Side-chain substitutions in a minibinder against TfoX

Target, the bacterial competence protein TfoX (possibly a single domain of it): MKNLGPKSREWLASVGVHSWDDVARLGVVETYKMVKEAYPEKVTLNMLYGLQAGLLEIPWNELPQDIKDELKRQVEEM

Starting binder, 85 residues: MSEEEIEKLVEKLKKKYPKPDRKFYEKVVKRMDKIQKELGVEVDLNKLIDEAAEYAKKYGRFAMLLFIQKFWKEVFELAEEKERQ

Co-folded model of the target and the binder:
């Protein structure tokens, strides 16, 4: 999985996410929730934003703030 | 898609969602085209843009993320339907 550090890939693999195709099928918000539930003290919103930017193949500093805000709102609805 | 088709979609997105800049929209549309070509399917991007805009108008939500999310859902649904045929 390009654009993710080795720890992020390890955590994703532990919940069954091994590829960007897996992220796309589950959805970014759902993938984040699964890995956050498994590693609540390690996983931060930076992983949420990185997952979305990675699907789009853009640097995550180029992800618009409005998109980040909506992603955060979606994960906080629970 | 041709460069003209991409440009028309980018203009449509900018007219409906002016906040992100044009280069961001170009990257998103090109990424979507790359994915649907790799999967051998064609998503109706004009329809998705219209649906996301209608939702944002009704519920006051940022529709660009909804458009992106609907694309990924639909592109893999179409690819799975293609695999079953």
């Amino acid at each position: 999985m390009k654009n993710l550090g080795p720890k992020s890939r390890e955590w994703l693999a532990s919940v069954g996410v091994h590829s960007w195709d897996d992220v796309a099928r589950l959805g970014v918000v759902e993938t984040y929730k699964m890995v956050k539930e498994a590693y609540p003290e390690k996983v931060t919103l930076n992983m949420l934003y990185g997952l979305q930017a990675g699907l789009l193949e853009i640097p995550w500093n180029e992800l618009p703030q409005d998109i980040k805000d909506e992603l955060k709102r979606q994960v906080e609805e629970m | 898609m041709s460069e003209e088709e991409i440009e028309k979609l980018v203009e449509k997105l900018k007219k409906k969602y002016p906040k992100p800049d044009r280069k961001f929209y170009e990257k998103v549309v090109k990424r979507m085209d790359k994915i649907q070509k790799e999967l051998g399917v064609e998503v109706d991007l004009n329809k998705l843009i219209d649906e996301a805009a209608e939702y944002a108008k009704k519920y006051g939500r940022f529709a660009m993320l909804l458009f992106i999310q609907k694309f990924w859902k639909e592109v893999f649904e179409l690819a799975e339907e293609k695999e079953r045929q």

The site on TfoX is mostly helical. Ala24, Leu55, Leu56, Ile58, Pro64, Ile67 and Leu71 provide nonpolar surface. Around them lie the acidic Asp21, Glu57, Glu62, Asp66, Glu70 and Glu77, along with Arg25, Arg73 and Gln74. The binder meets this surface with helix 2, helix 4 and the loop leading into each.

Every structure and outcome here is a computational prediction, and none has been checked by experiment. Each variant is made from, and compared with, the working design, meaning the most favorable sequence up to that point.

Variant 1. F76Y makes the modelled interaction stronger. In binder helix 4, Phe76 lies against target Ala24 and Arg25. Tyrosine keeps those contacts and adds a hydrogen bond to target Asp21, while binder Glu80 picks up a salt bridge to Arg25. Although binder Val28 slips off target Leu56, a ring with a polar tip seems well suited to this partly charged patch. Tyr76 enters the working design.

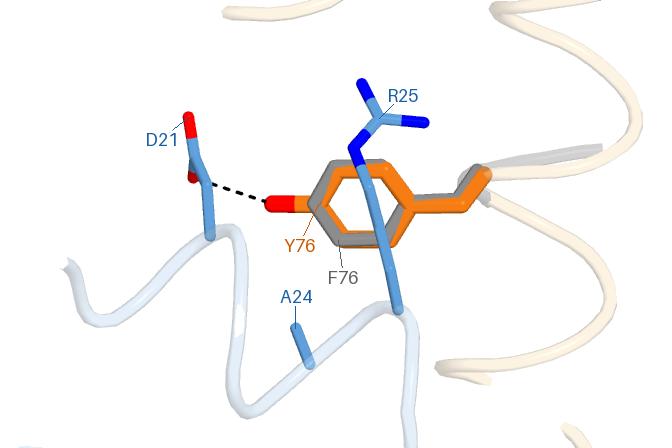
F76Y beside target Asp21, Ala24 and Arg25, with the old side chain in gray, the new one in orange and target residues in blue. Each close-up shows one of several predicted models, with close polar atoms joined by dashes; the text goes by what most predictions agree on, which may be fewer bonds.

Variant 2. With F62N, the modelled interaction strengthens. Phe62, in the loop before binder helix 4, rests on target Asp66, Ile67 and Glu70. Asparagine gives up Ile67, stays against Glu70 and hydrogen-bonds to Asp66, and binder Val28 returns to target Leu56. An amide is probably a better neighbor for carboxylates than a phenyl ring is. Asn62 is kept.

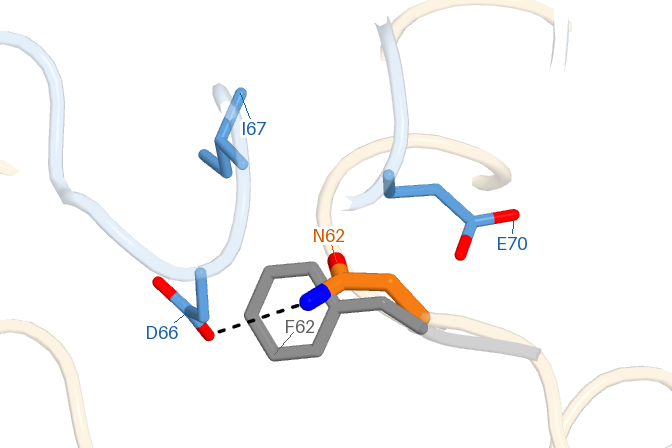
F62N with target Asp66, Ile67 and Glu70.

Variant 3. P20V leaves the modelled interaction essentially unchanged. In the loop before binder helix 2, proline and valine both sit against target Pro64, so either small nonpolar side chain apparently serves. The working design retains Pro20.

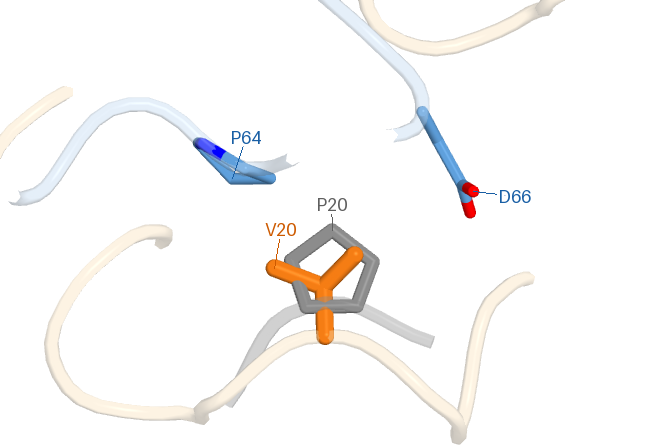
P20V near target Pro64 and Asp66.

Variant 4. L66A makes no appreciable difference to the modelled interaction. Leu66 in binder helix 4 only grazes target Gln74, and alanine has no consistent partner. Binder Val28 also loses target Leu56, suggesting that neither contact counts for much. Leu66 stays.

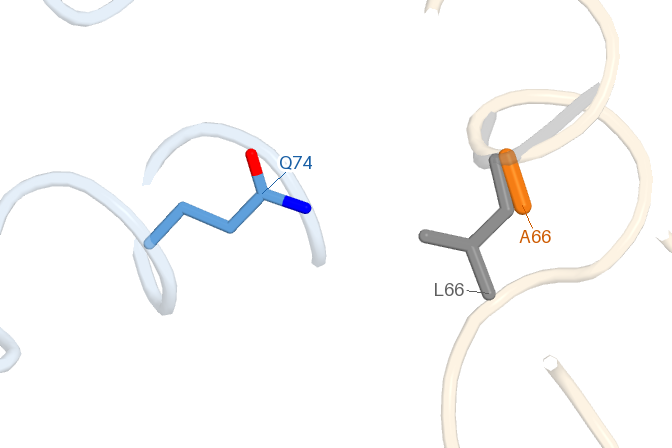
L66A near target Gln74.

Variant 5. Y59L weakens the modelled interaction. Tyr59 in binder helix 3 just brushes target Arg73, and leucine makes no lasting contact. Next door, the backbone hydrogen bond from binder Gly60 to Arg73 disappears, so the tyrosine may work indirectly by positioning the loop that follows it. The substitution is dropped.

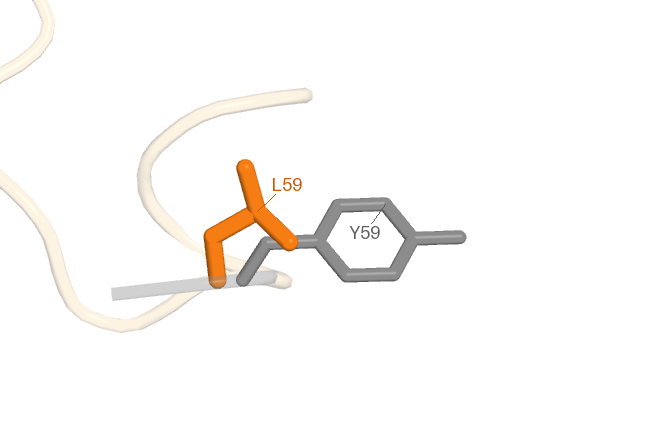
Y59L, with no target residue near enough to be drawn.

Variant 6. Q36M + W72F gives a stronger modelled interaction. Position 36 in binder helix 2 has no regular contact with TfoX as glutamine or methionine. In helix 4, Trp72 touches target Ala24, Leu55 and Leu56, and phenylalanine keeps Ala24 and Leu55. The smaller ring might fit more comfortably, or methionine might favor the binder's helix, but the effects cannot be separated. Both are carried forward.

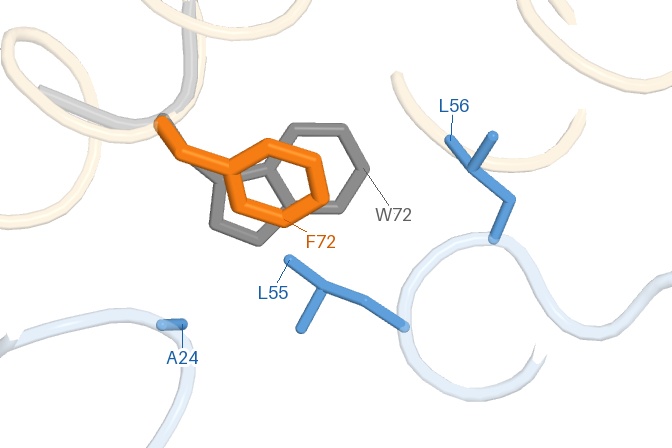
W72F against target Ala24, Leu55 and Leu56.

Variant 7. Q69L makes the modelled interaction much weaker. Gln69 in binder helix 4 hydrogen-bonds to target Gln74, whereas leucine has no polar group to offer and merely skims Gln74 and Gln52. Binder Gly60 loses target Arg73 and binder Phe72 loses target Ala24, though binder Leu65 gains target Ile67. The paired amides may help hold helix 4 in register. Gln69 remains.

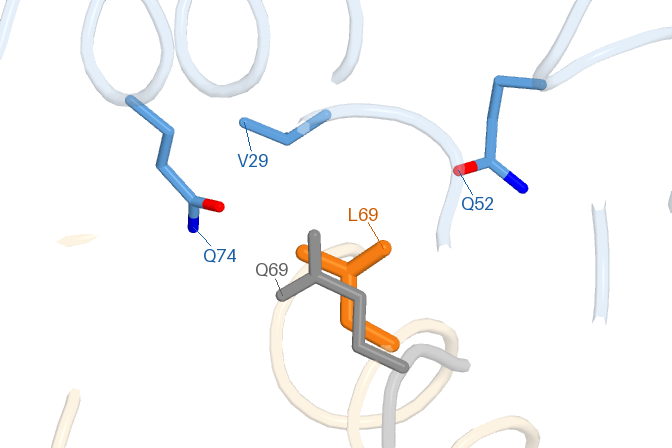
Q69L among target Val29, Gln52 and Gln74.

Variant 8. Under R31I + R61V, the modelled interaction weakens sharply. Arg31 in binder helix 2 lies along target Leu56 and Glu57, forms a salt bridge with Glu57 and hydrogen-bonds to the backbone of target Leu55. Isoleucine preserves only the packing. Arg61, in the binder's loop, pairs with target Glu70 and Glu77, while valine scarcely reaches Glu70. Binder Phe24 also loses target Leu56, and the Gly60 hydrogen bond goes. Removing positive charge from an acidic surface is a likely cause, but this variant cannot divide the blame. Neither substitution is kept.

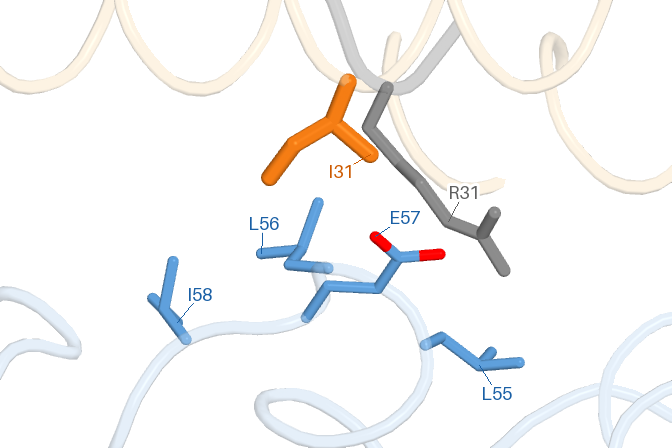
R31I with target Leu55, Leu56, Glu57 and Ile58.

Variant 9. N62F, which restores the starting residue in the binder's loop, yields a weaker modelled interaction. The ring again covers target Asp66, Ile67 and Glu70, and binder Leu65 gains Ile67, but the hydrogen bond to Asp66 is gone. As in variant 2, that bond seems worth more than the extra packing. Asn62 stays.

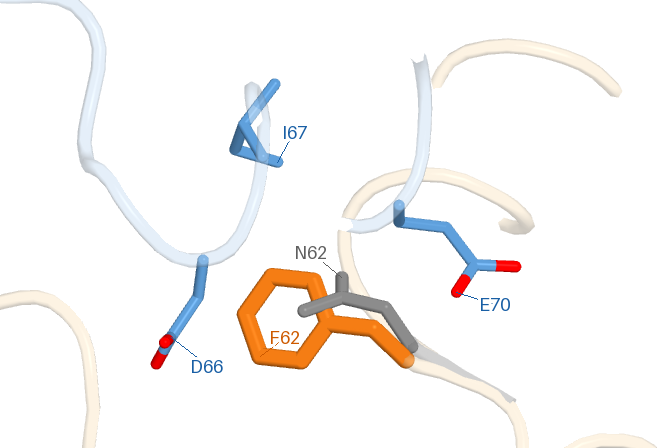
N62F with target Asp66, Ile67 and Glu70.

Variant 10. R31N greatly weakens the modelled interaction. Asparagine finds a hydrogen bond to the backbone of target Leu56, but gives up the arginine's bond to Leu55, its packing and its salt bridge with Glu57. Binder Phe24 comes away from Leu56 too. A short neutral donor apparently cannot stand in for arginine's combination of length and charge, and Arg31 is retained.

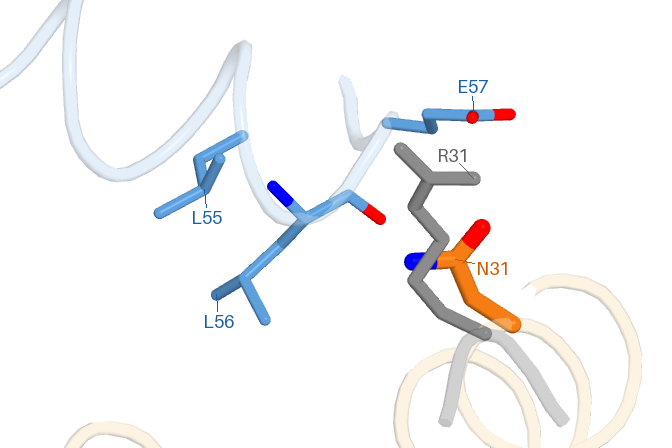
R31N beside target Leu55, Leu56 and Glu57.

Variant 11. R61V alone makes the modelled interaction weaker. Binder Arg61 lies against target Arg73, a like charge, but also bridges to target Glu70 and Glu77. Valine removes the repulsion and the bridges together, leaving only glancing contact. The binder's Gly60 hydrogen bond and Glu80 salt bridge also go, while Leu65 gains target Ile67. The drop is smaller than in variant 8, which suggests that R31I added a cost there. Arg61 stays.

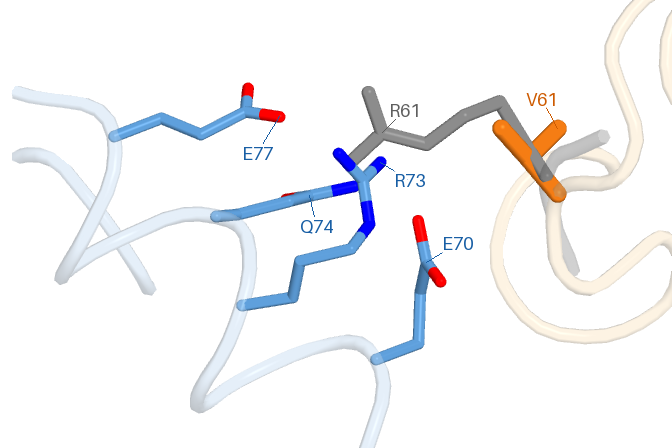
R61V facing target Glu70, Arg73, Gln74 and Glu77.

Variant 12. With R61F, the modelled interaction gets weaker. The ring lies against target Arg73, as aromatics often do with arginine, but cannot pair with target Glu70 or Glu77, and binder Gly60 loses its bond to Arg73. Packing alone seems insufficient, and the substitution is set aside.

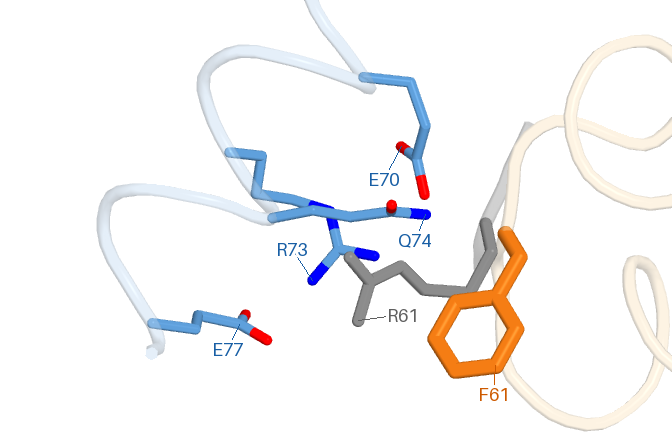
R61F facing target Glu70, Arg73, Gln74 and Glu77.

Variant 13. R61G weakens the modelled interaction. Glycine has only fleeting contact with target Glu70 and Arg73. The salt bridges vanish, along with the Gly60 hydrogen bond and binder Phe72's contact with target Ala24. Since branched, aromatic and absent side chains all fall short, the missing charge looks like the common cause. The working design is unchanged.

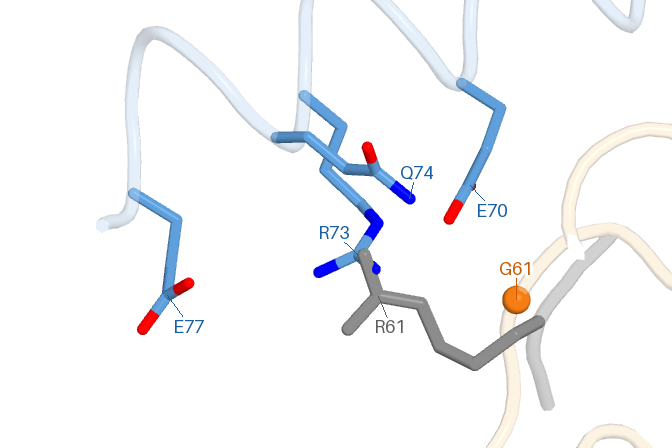
R61G facing target Glu70, Arg73, Gln74 and Glu77.

Variant 14. D33S strengthens the modelled interaction. Neither aspartate nor serine at this position in binder helix 2 holds a contact with TfoX. Binder Leu65 gains target Ile67, but it also does so in variants with weaker predictions, so the contacts do not explain the result. Shedding a negative charge near an acidic site is one possibility. Ser33 joins the working design.

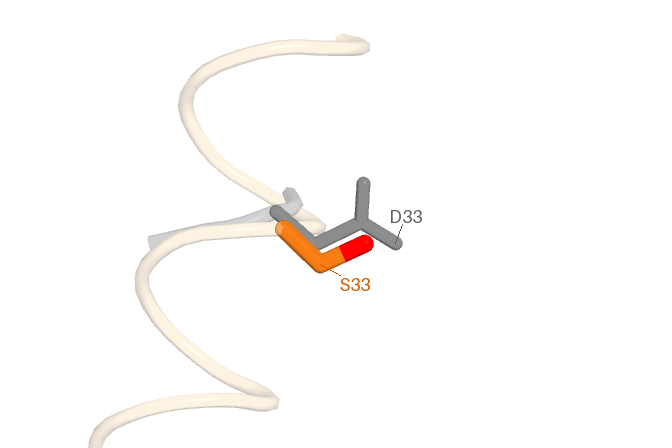
D33S, with no target residue within drawing distance.

Variant 15. N62S leaves the modelled interaction far weaker. Serine still touches target Glu70 but makes no hydrogen bond to target Asp66, perhaps because it is too short. The losses spread, as binder Phe24, Lys34 and Gly60 let go of target Leu56, Glu57 and Arg73, respectively. Being small and polar is apparently not enough, and Asn62 is kept.

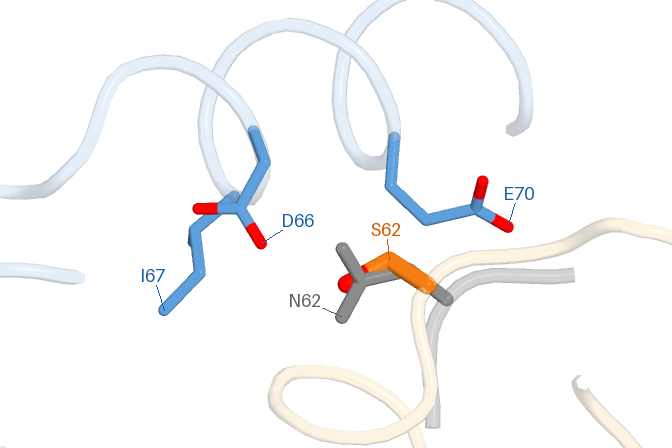
N62S with target Asp66, Ile67 and Glu70.

Variant 16. N62I produces a much weaker modelled interaction. Isoleucine touches target Glu70, but its side chain cannot hydrogen-bond to Asp66. Binder Gly60 and Arg61 both lose target Arg73, and Arg61 also loses Glu77, which suggests that the loop shifts. Phenylalanine lacks the Asp66 bond as well, but its broader packing may explain why it costs less than serine or isoleucine. Asn62 remains.

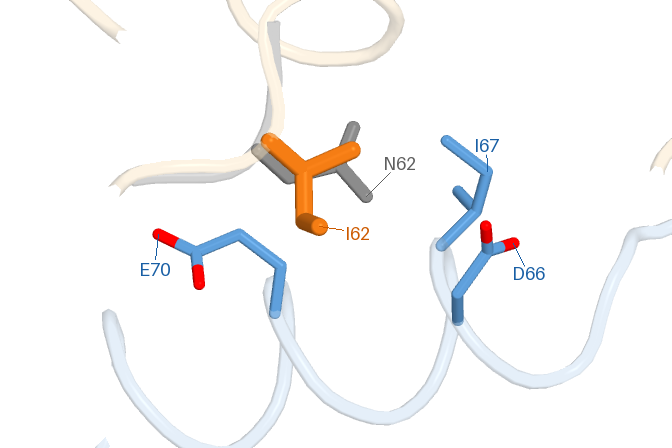
N62I with target Asp66, Ile67 and Glu70.

Variant 17. With R61Q, the modelled interaction becomes much weaker. Glutamine is long and polar but neutral, and it only brushes target Glu70 and Arg73. The salt bridges and the Gly60 hydrogen bond go, as does binder Leu65's contact with target Ile67. This again points to charge, though the contacts do not clearly say why the drop exceeds that for glycine, and the working design has changed in between. Arg61 is retained.

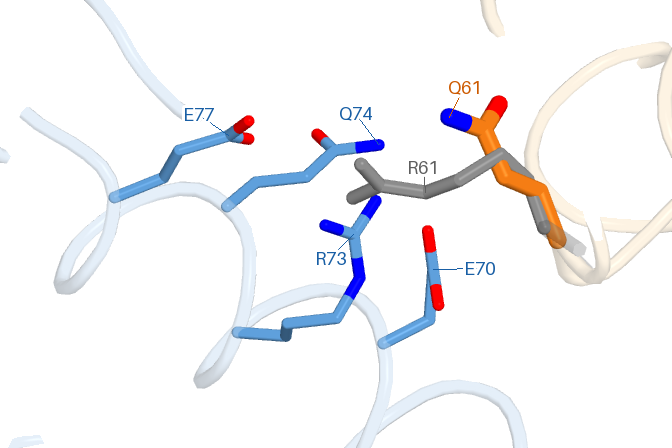
R61Q facing target Glu70, Arg73, Gln74 and Glu77.

Variant 18. E80P weakens the modelled interaction severely. Glu80, near the end of binder helix 4, forms a salt bridge with target Arg25, and proline makes no dependable contact. Proline also lacks the backbone NH that a helix uses, so local distortion may add to the loss of the ion pair. Glu80 stays.

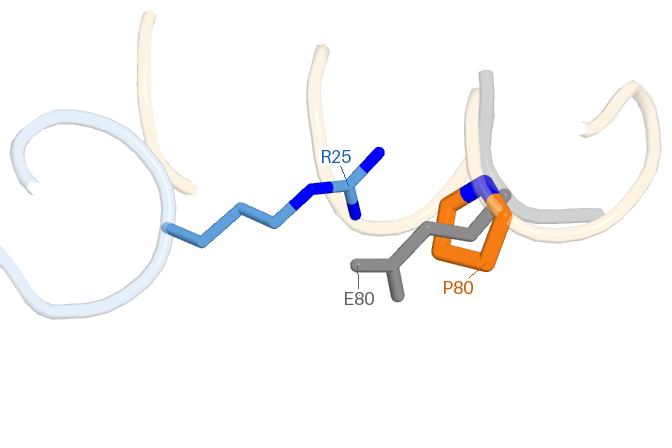
E80P near target Arg25.

Variant 19. R61Y + M64K results in a weaker modelled interaction. Tyrosine gives up the arginine's salt bridges and hardly meets target Glu70. In binder helix 4, lysine trades Met64's packing against target Ile67 for a salt bridge to target Asp66. Binder Phe24 loses target Leu56, and the Gly60 hydrogen bond goes. Losing Arg61 could account for the result, so the effect of Lys64 itself is unknown. Neither is adopted.

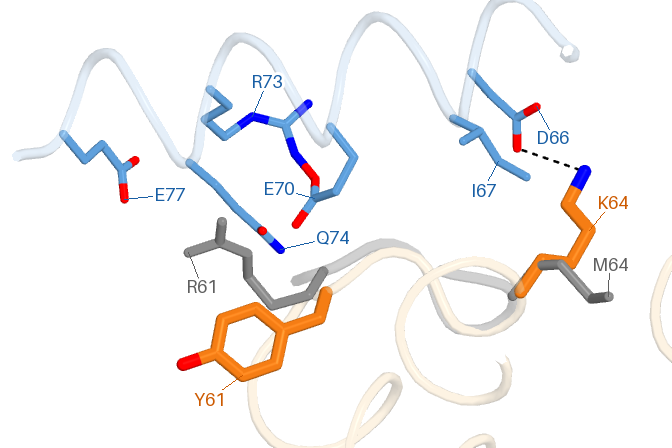
R61Y + M64K with target Asp66, Ile67, Glu70, Arg73, Gln74 and Glu77.

The best design overall is variant 14, which carries D33S + Q36M + F62N + W72F + F76Y. Its modelled interaction is much stronger than that of the starting binder, and its interface is predicted with confidence.

Final binder: MSEEEIEKLVEKLKKKYPKPDRKFYEKVVKRMSKIMKELGVEVDLNKLIDEAAEYAKKYGRNAMLLFIQKFFKEVYELAEEKERQ

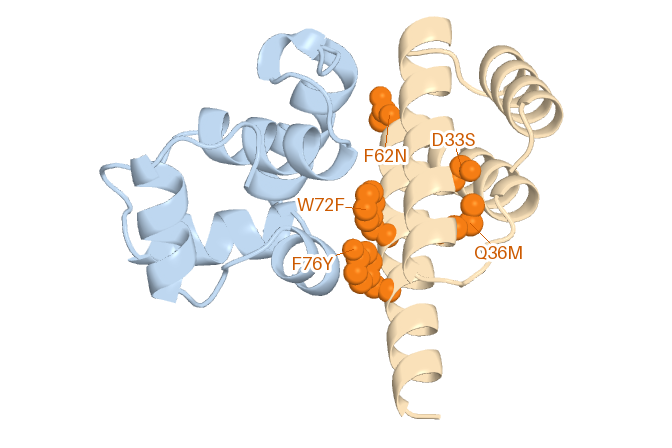
The final complex, with TfoX in pale blue, the binder in pale orange and side chains that differ from the start as orange spheres.

Against this target, the predictions favor a nonpolar center with closely matched polar side chains around it. Binder Phe24, Val28, Met64, Leu65, Ile68 and Phe72 cover the surface formed by target Leu55, Leu56, Ile58, Ile67 and Leu71. Most of these binder positions are untested, so their role is inferred from the structure.

At the edges, the predictions favor arginine at binder position 31 for target Glu57 and the Leu55 backbone, and at 61 for target Glu70 and Glu77, even with Arg73 close by. They prefer asparagine at 62 for target Asp66, glutamine at 69 for target Gln74, tyrosine at 76 for target Asp21 and glutamate at 80 for target Arg25. Tyr59 is worth keeping, probably to support the backbone bond from binder Gly60 to target Arg73, which is missing in most of the variants predicted to be weaker. Binder positions 20 and 66 tolerate the changes tried, while Ser33 and Met36 come with predicted gains but no direct contact.

The changes the predictions disfavor are neutral replacements for Arg31 or Arg61, hydrophobic or shorter side chains in place of Asn62, loss of the amide at 69, and proline at 80 within helix 4.